The target is a bacterial rhodanese domain-containing protein.

Target sequence: MITETLQKLSPRSAYSYFDQRLKYEIGPMELKQRMDGKQSDFQLIDVRSRDSYKEGHIPGAKSVPYEEFNTLTWEFSEERENIVYCYSLTCQLAISAAKWLAERGYPVKMLVGGYDEWKKCGNPVDK

Starting binder: MSLARRIRRRRLLRAAMRFLRRLKRRLQRAIKRAGLADDSPAADRVKRTYNAIHAMPMRIVEAQ

Backbone model:
Amino acid sequence: MITETLQKLSPRSAYSYFDQRLKYEIGPMELKQRMDGKQSDFQLIDVRSRDSYKEGHIPGAKSVPYEEFNTLTWEFSEERENIVYCYSLTCQLAISAAKWLAERGYPVKMLVGGYDEWKKCGNPVDK
Amino acid sequence: MSLARRIRRRRLLRAAMRFLRRLKRRLQRAIKRAGLADDSPAADRVKRTYNAIHAMPMRIVEAQ
């Protein structure tokens, strides 16, 4: 029934969804501000391929390709926020990585827009 | 997967992670007490050993 389907979405559910997004997602501008302020309560996890990391990455990021998460677990922090990022806005690997970390009790956020949006904003990169 | 099985897997995962976090802290202290540089071959061996130990409880959790 069309009416029943439409009634499954409520303002309270929408509020909760968007509130959670604000908690667990971070944009390039905010991340840049935290880096400029030399905040030490987070680390960056580049979940792209190791070759992509070598071609260019966000300064200070650790290379931990998503397919190697089970074999490089020493790299994750139990106390510092693990901010994961992927290739672009549409890359599903960052969502999978964040879910993997949250499931295991690691503090985590996802960088919105990945490496591509970070570069588009004119932010610094390393090789 | 049933609700009961999902709950059991979550409980096992949490227990495994508590153990692994304690182990990692002990190994980090051992590296520090030994005066090992973080990028030294000896510290690297400790990290690889931890990573291998980490995988074993996860296989048990996933097999449930």
């Amino acid at each position: 029934m069309i009416t029943e389907t439409l009634q499954k979405l409520s303002p309270r559910s929408a509020y909760s969804y968007f509130d959670q997004r604000l908690k667990y997602e971070i944009g390039p501008m905010e991340l840049k501000q935290r880096m400029d302020g030399k905040q030490s309560d987070f680390q960056l996890i580049d979940v792209r391929s190791r070759d992509s990391y070598k071609e260019g990455h966000i300064p200070g990021a650790k290379s931990v390709p998503y397919e190697e998460f089970n074999t490089l677990t020493w790299e994750f922090s139990e106390e510092r926020e693990n901010i994961v990022y992927c290739y672009s806005l549409t890359c599903q690997l960052a969502i999978s990585a964040a879910k993997w970390l949250a499931e295991r009790g690691y503090p985590v956020k996802m960088l919105v827009g990945g490496y591509d949006e970070w570069k588009k904003c004119g932010n610094p990169v390393d090789k | 997967m049933s609700l009961a099985r999902r709950i059991r897997r979550r409980r096992l995962l949490r227990a495994a992670m508590r153990f692994l976090r304690r182990l990692k802290r002990r190994l980090q202290r051992a590296i520090k007490r030994a005066g090992l540089a973080d990028d030294s071959p000896a510290a690297d061996r400790v990290k690889r050993t931890y990573n291998a130990i980490h995988a074993m409880p996860m296989r048990i959790v996933e097999a449930q």

All structures and outcomes here are computed predictions, not measurements, and real binding may differ.

Step 1 gives the binder leucine in place of Arg21, methionine in place of Leu27 and leucine in place of Ile31. Arg21 touches target Glu78 and hydrogen-bonds to the target's Arg104 backbone; the others rest on target Trp74. The ranking is essentially unchanged, so the starting binder remains the working design. Leu21 trades the hydrogen bond for contact with target Tyr106, while both other replacements still meet Trp74, suggesting some latitude among hydrophobic side chains.

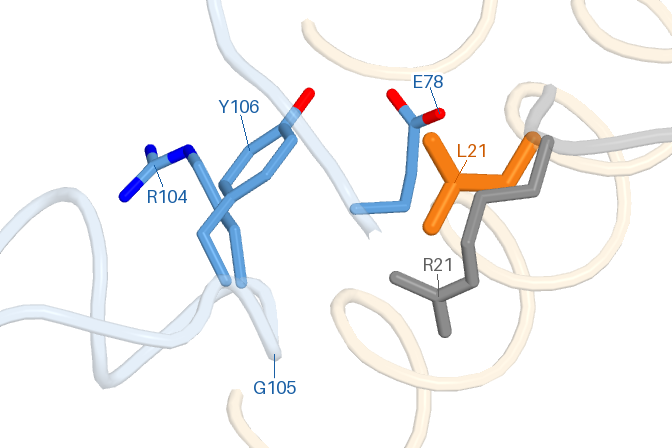
Leucine (orange) in place of binder Arg21 (gray), with target Glu78, Arg104 and Tyr106 (blue). These views use one predicted model apiece and draw its polar contacts as dashes; the text goes by what most predictions agree on, which may be fewer bonds.

Step 2 puts glutamine in place of Arg21, phenylalanine in place of Tyr50 and valine in place of Asn51. Tyr50 lies against target Thr73 and Trp74, and Asn51 hydrogen-bonds to the target backbone at Thr71, Thr73 and Trp74. The variant ranks better and becomes the working design. Gln21 hydrogen-bonds to target Glu79, Phe50 keeps the ring's contacts, and Val51 touches only Thr71. Gains elsewhere, including a hydrogen bond from binder His54 to target Tyr106, may offset the lost bonds.

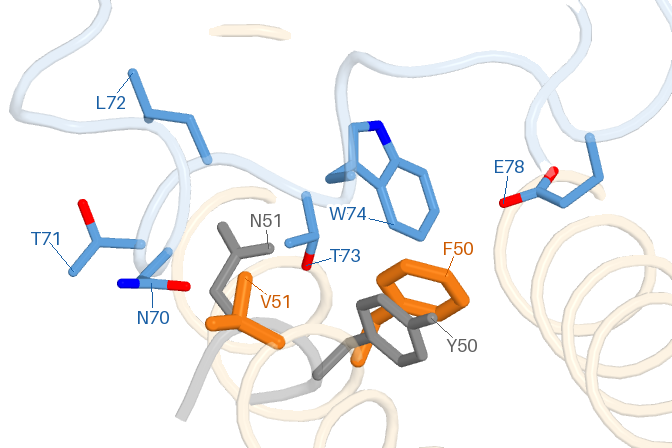
Valine and phenylalanine in place of binder Asn51 and Tyr50, near target Thr71, Thr73 and Trp74.

Step 3 tries asparagine in place of Val51, which touches target Thr71, and proline in place of Ala55, which has no stable contact. Predicted binding is weaker, and both edits are dropped. Asn51 regains bonds to target Thr73 and Trp74, but the binder shifts and its Gln21 loses the bond to target Glu79. Proline, which often bends helices, may contribute to the shift.

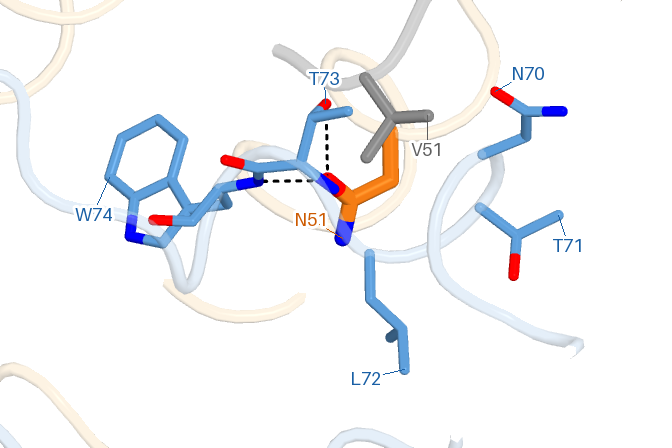
Asparagine in place of binder Val51, beside target Asn70 through Trp74.

Step 4 introduces serine in place of Leu13, which touches target Arg104 and Gly105, and threonine in place of Ile31, which touches target Trp74. The design ranks far worse and is discarded. No reliable binding arrangement emerges, perhaps because these small polar residues bury less surface.

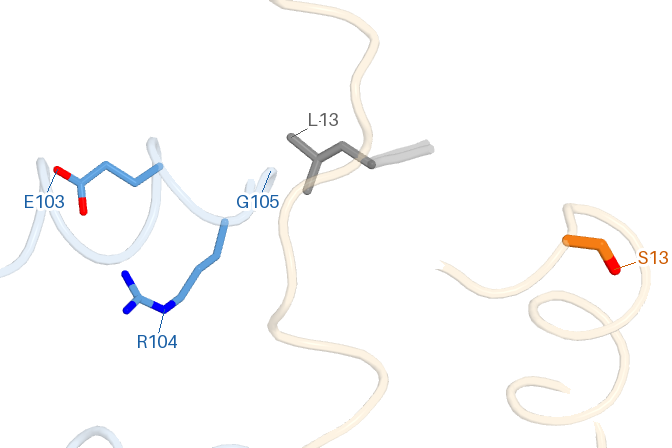
Serine in place of binder Leu13, overlaid on the earlier pose with target Glu103, Arg104 and Gly105.

Step 5 puts arginine in place of Gln21, tyrosine in place of Phe50 and leucine in place of Pro57. Gln21 contacts target Glu78 and Glu79, Phe50 contacts target Thr73 and Trp74, and Pro57 has no steady partner. The predicted effect is positive, and all three edits carry forward. Arg21 hydrogen-bonds to the Glu78 backbone, Tyr50 retains the ring's contacts, and Leu57 stays off the interface. Removing proline may steady the second helix, though no edit is tested alone.

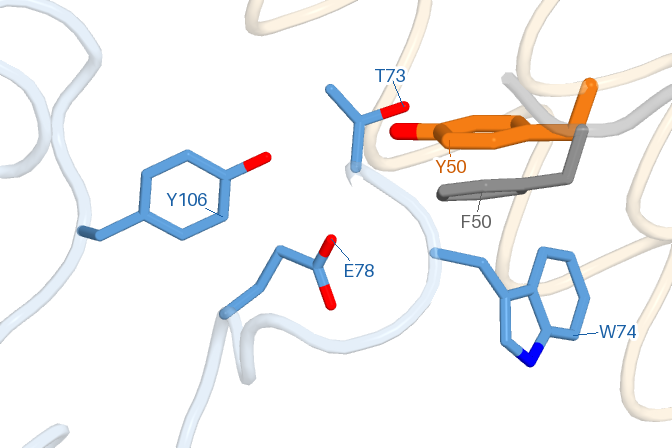
Tyrosine in place of binder Phe50, with target Thr73, Trp74, Glu78 and Tyr106.

Step 6 tests leucine in place of Met17, isoleucine in place of Arg25 and methionine in place of Tyr50. Met17 lies on target Arg104 and Tyr106, Arg25 forms a salt bridge with target Glu79, and Tyr50 meets target Thr73 and Trp74. Predicted binding is far weaker, so the working design stands. The binder's placement becomes uncertain, plausibly from losing an aromatic ring and a charge pair together.

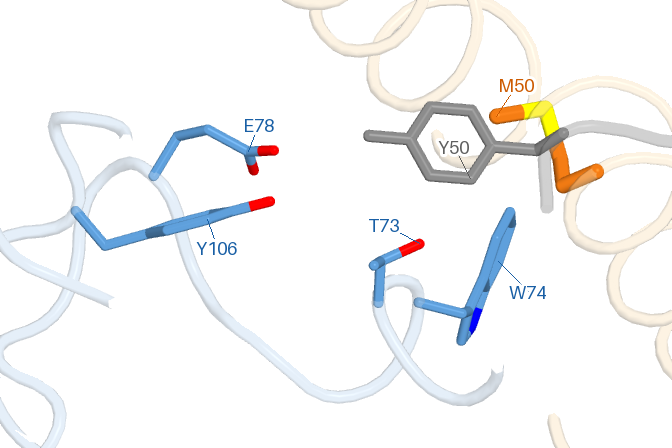
Methionine in place of binder Tyr50, near target Thr73 and Trp74.

Step 7 brings lysine in place of Arg9, alanine in place of Leu27 and asparagine in place of Ala63. Only Leu27 consistently touches the target, at Trp74. The predicted effect is neutral, and the edits are not kept. Ala27 still reaches Trp74, so this position seems not to need bulk.

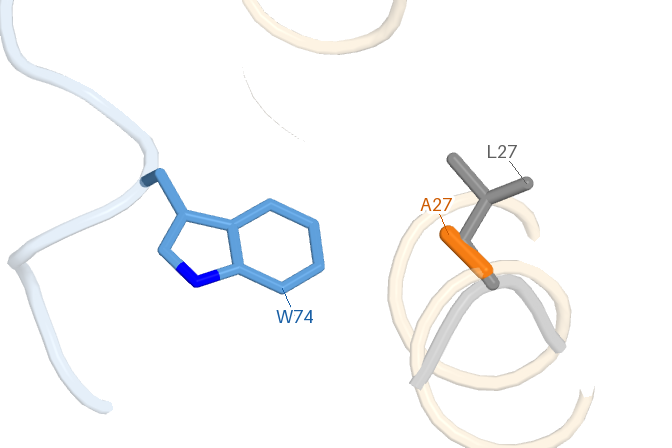
Alanine in place of binder Leu27, beside target Trp74.

Step 8 puts methionine in place of Gln28 and arginine in place of Lys47, both neighbors of target Trp74. This variant is predicted to bind far worse and is set aside. It has no dependable docked position to explain the loss, though the longer side chains may crowd the tryptophan.

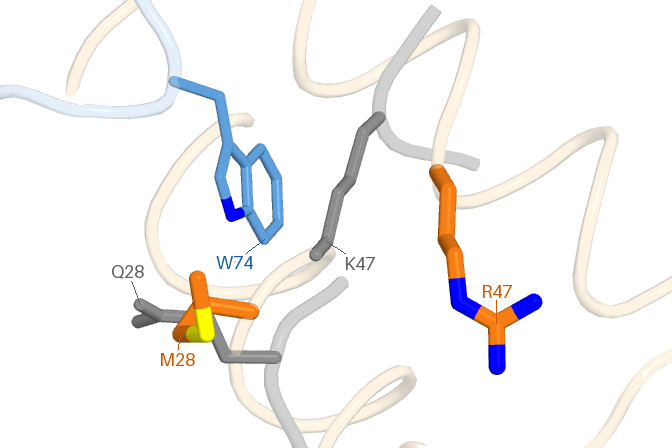
Methionine and arginine in place of binder Gln28 and Lys47, overlaid on the earlier pose with target Trp74.

Step 9 uses phenylalanine in place of Arg25, the partner of target Glu79, and leucine in place of Gln28, which rests on target Trp74. The pair ranks far worse and is dropped. The modelled complex is unreliable; this patch may favor polar groups over added hydrophobic surface.

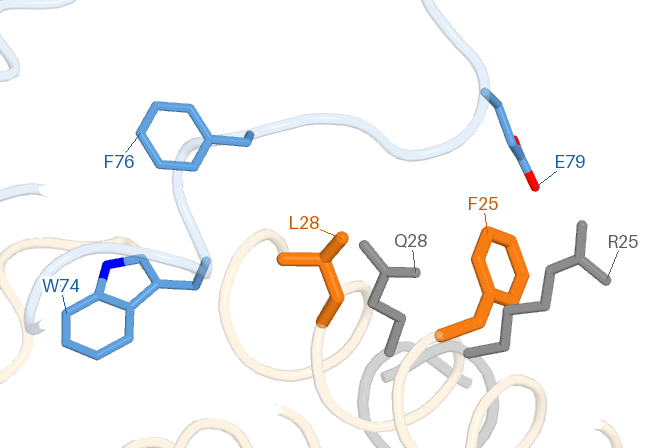
Leucine and phenylalanine in place of binder Gln28 and Arg25, with target Trp74, Phe76 and Glu79.

Step 10 has arginine in place of Leu13, glutamine in place of Arg21 and valine in place of Ile31. The old residues contact target Glu103, Glu78 and Trp74, respectively. The predicted effect is strongly negative, and nothing is retained. Arg13 and Val31 make no lasting contact, and Gln21 touches Glu78 without the backbone bond, which probably loosens the first helix's hold.

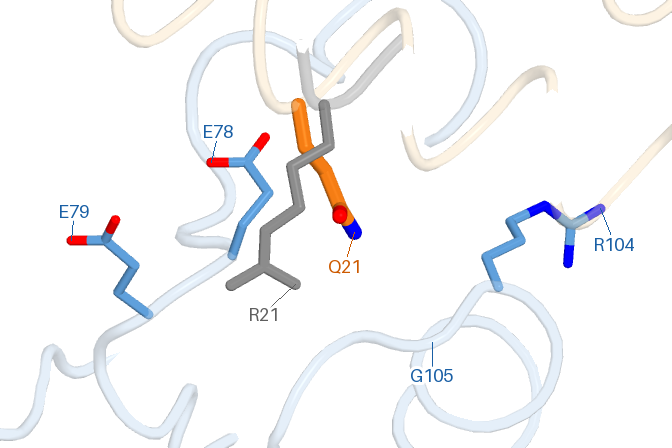
Glutamine in place of binder Arg21, near target Glu78, Glu79 and Arg104.

Step 11 sets isoleucine in place of Met17, tyrosine in place of Arg21 and glutamate in place of Lys47. On the target, Met17 touches Arg104 and Tyr106, Arg21 touches Glu78, and Lys47 touches Trp74. The variant ranks far worse and is rejected. Its docking is unresolved, but losing positive charge could be costly near the acidic target residues Glu78 and Glu79.

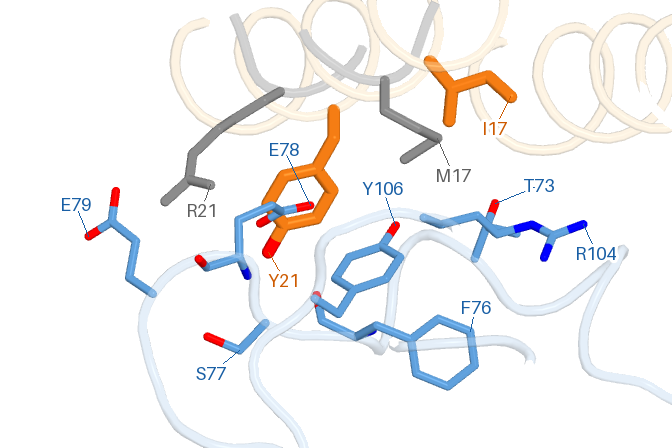
Tyrosine and isoleucine in place of binder Arg21 and Met17, overlaid on the earlier pose with target Glu78, Arg104 and Tyr106.

Step 12 tries asparagine in place of Val51, which touches target Thr71, and proline in place of Ala55, which lacks a stable contact. The result is predicted to bind better and becomes the working design. Asn51 hydrogen-bonds to the target backbone at Thr71, Thr73 and Trp74, Pro55 grazes target Asn70 and Thr71, and binder His54 gains a bond to the Asn70 backbone. The same edits rank worse in step 3, so their value depends on binder positions 21, 50 or 57. Possibly Pro55 suits the helix only once Pro57 is gone.

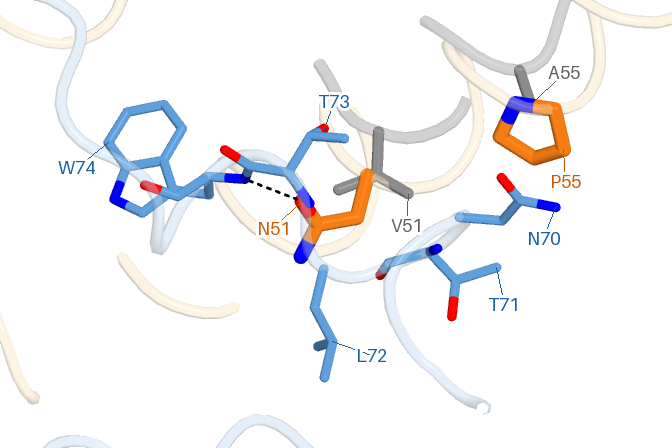
Asparagine and proline in place of binder Val51 and Ala55, beside target Asn70 through Trp74.

Step 13 introduces lysine in place of Arg21, tryptophan in place of Arg25 and tyrosine in place of Asn51. Arg21 touches target Glu78, Arg25 brushes target Glu79, and Asn51 bonds to the target backbone. Predicted binding is much weaker, and the edits are discarded. Lys21 gains a salt bridge to Glu79, but Trp25 has no steady contact, Tyr51 lacks the backbone bonds, and binder His54 loses target Asn70 and Trp100. Tyrosine may be too large for asparagine's close fit.

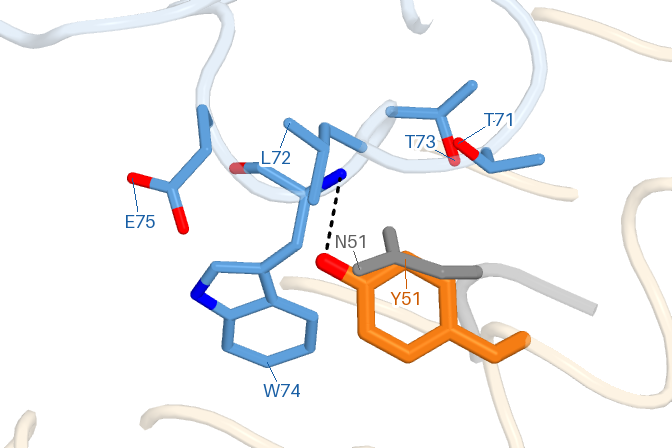
Tyrosine in place of binder Asn51, with target Thr71 through Glu75.

Step 14 tests isoleucine in place of Leu13, serine in place of Met17 and methionine in place of Leu27. The first two together cover target Glu103, Arg104 and Tyr106, while Leu27 meets target Trp74. The design ranks far worse and is not kept. Ile13 loses Arg104 and Ser17 loses Tyr106. Met27 keeps its contact and appears tolerated in step 1, so thinner packing at 13 and 17 is the likelier cause.

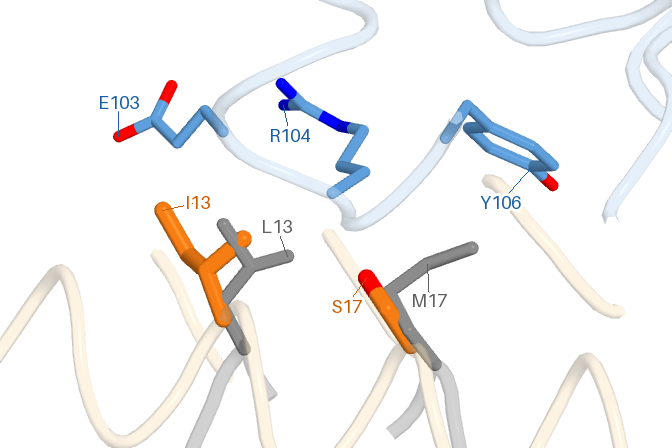
Isoleucine and serine in place of binder Leu13 and Met17, with target Glu103, Arg104 and Tyr106.

Step 15 puts valine in place of Ala43, aspartate in place of Asn51 and glutamate in place of Pro55. Ala43 has no regular contact, Asn51 bonds to the target backbone, and Pro55 skims target Asn70 and Thr71. The predicted effect is sharply negative, leaving the working design unchanged. Asp51 keeps bonds to target Thr73 and Trp74 but not Thr71, and binder His54 loses target Asn70 and Arg104. Aspartate's lack of a side-chain hydrogen-bond donor may matter, as may removing proline.

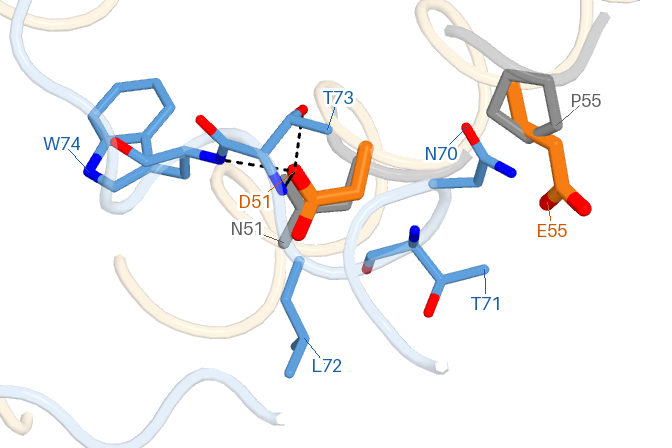
Aspartate and glutamate in place of binder Asn51 and Pro55, beside target Asn70 through Trp74.

Step 16 uses phenylalanine in place of Met17, leucine in place of Ile31 and alanine in place of Pro55. On the target, Met17 contacts Arg104 and Tyr106, Ile31 contacts Trp74, and Pro55 grazes Asn70 and Thr71. The variant is predicted to bind far worse and is dropped. No trustworthy complex results. Because Leu31 appears tolerated in step 1, the rigid ring at 17 or the lost proline is more suspect.

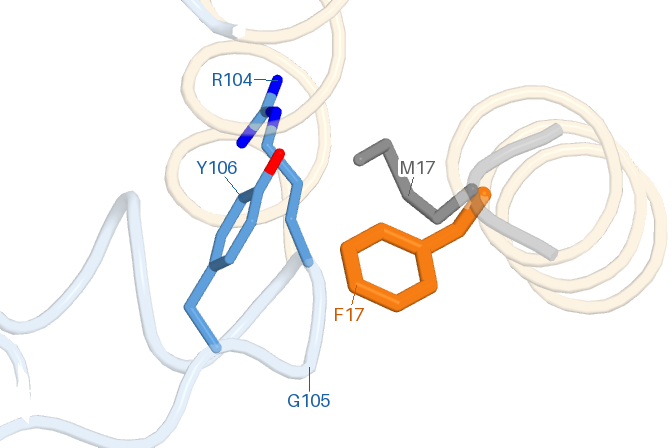
Phenylalanine in place of binder Met17, overlaid on the earlier pose with target Arg104, Gly105 and Tyr106.

The best design overall comes from step 12: MSLARRIRRRRLLRAAMRFLRRLKRRLQRAIKRAGLADDSPAADRVKRTYNAIHPMLMRIVEAQ

It ranks far better than the starting binder and has a confidently predicted interface, yet differs only by proline in place of Ala55 and leucine in place of Pro57. Neither makes substantial contact, so the gain is probably indirect, through the second helix's shape and the wider contacts of binder His54.

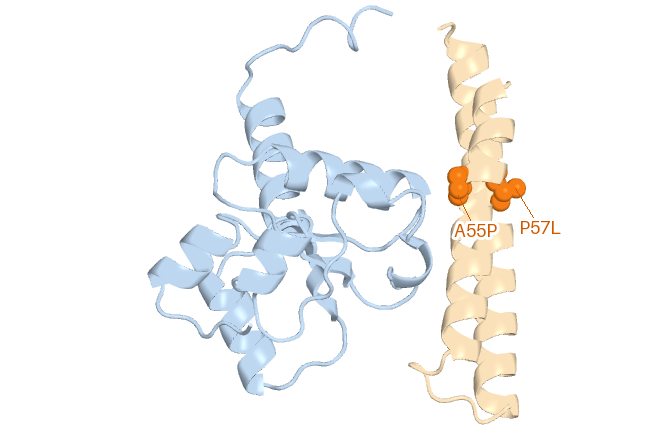
The final complex, with the target pale blue, the binder pale orange and side chains that differ from the start as orange spheres.

The predictions favor a binder that surrounds target Trp74 with Lys24, Leu27, Gln28, Ile31, Lys47 and Tyr50. Binder Lys24, never edited, also bonds to the target backbone and pairs with target Glu78. Position 27 accepts small or large nonpolar residues, 31 isoleucine or leucine, and 50 tyrosine or phenylalanine. Binder Leu13 and Met17 supply nonpolar packing across target Glu103, Arg104 and Tyr106, while the more permissive position 21 faces Glu78. Along target Asn70 to Trp74, the favored combination is the neutral amide of binder Asn51 with His54, Pro55 and Leu57. Edits to avoid, each seen only in combination, include small polar residues at 13, 17 or 31, replacements for Gln28 or Lys47, hydrophobic residues at 25, bulky or acidic residues at 51, and prolines at both 55 and 57.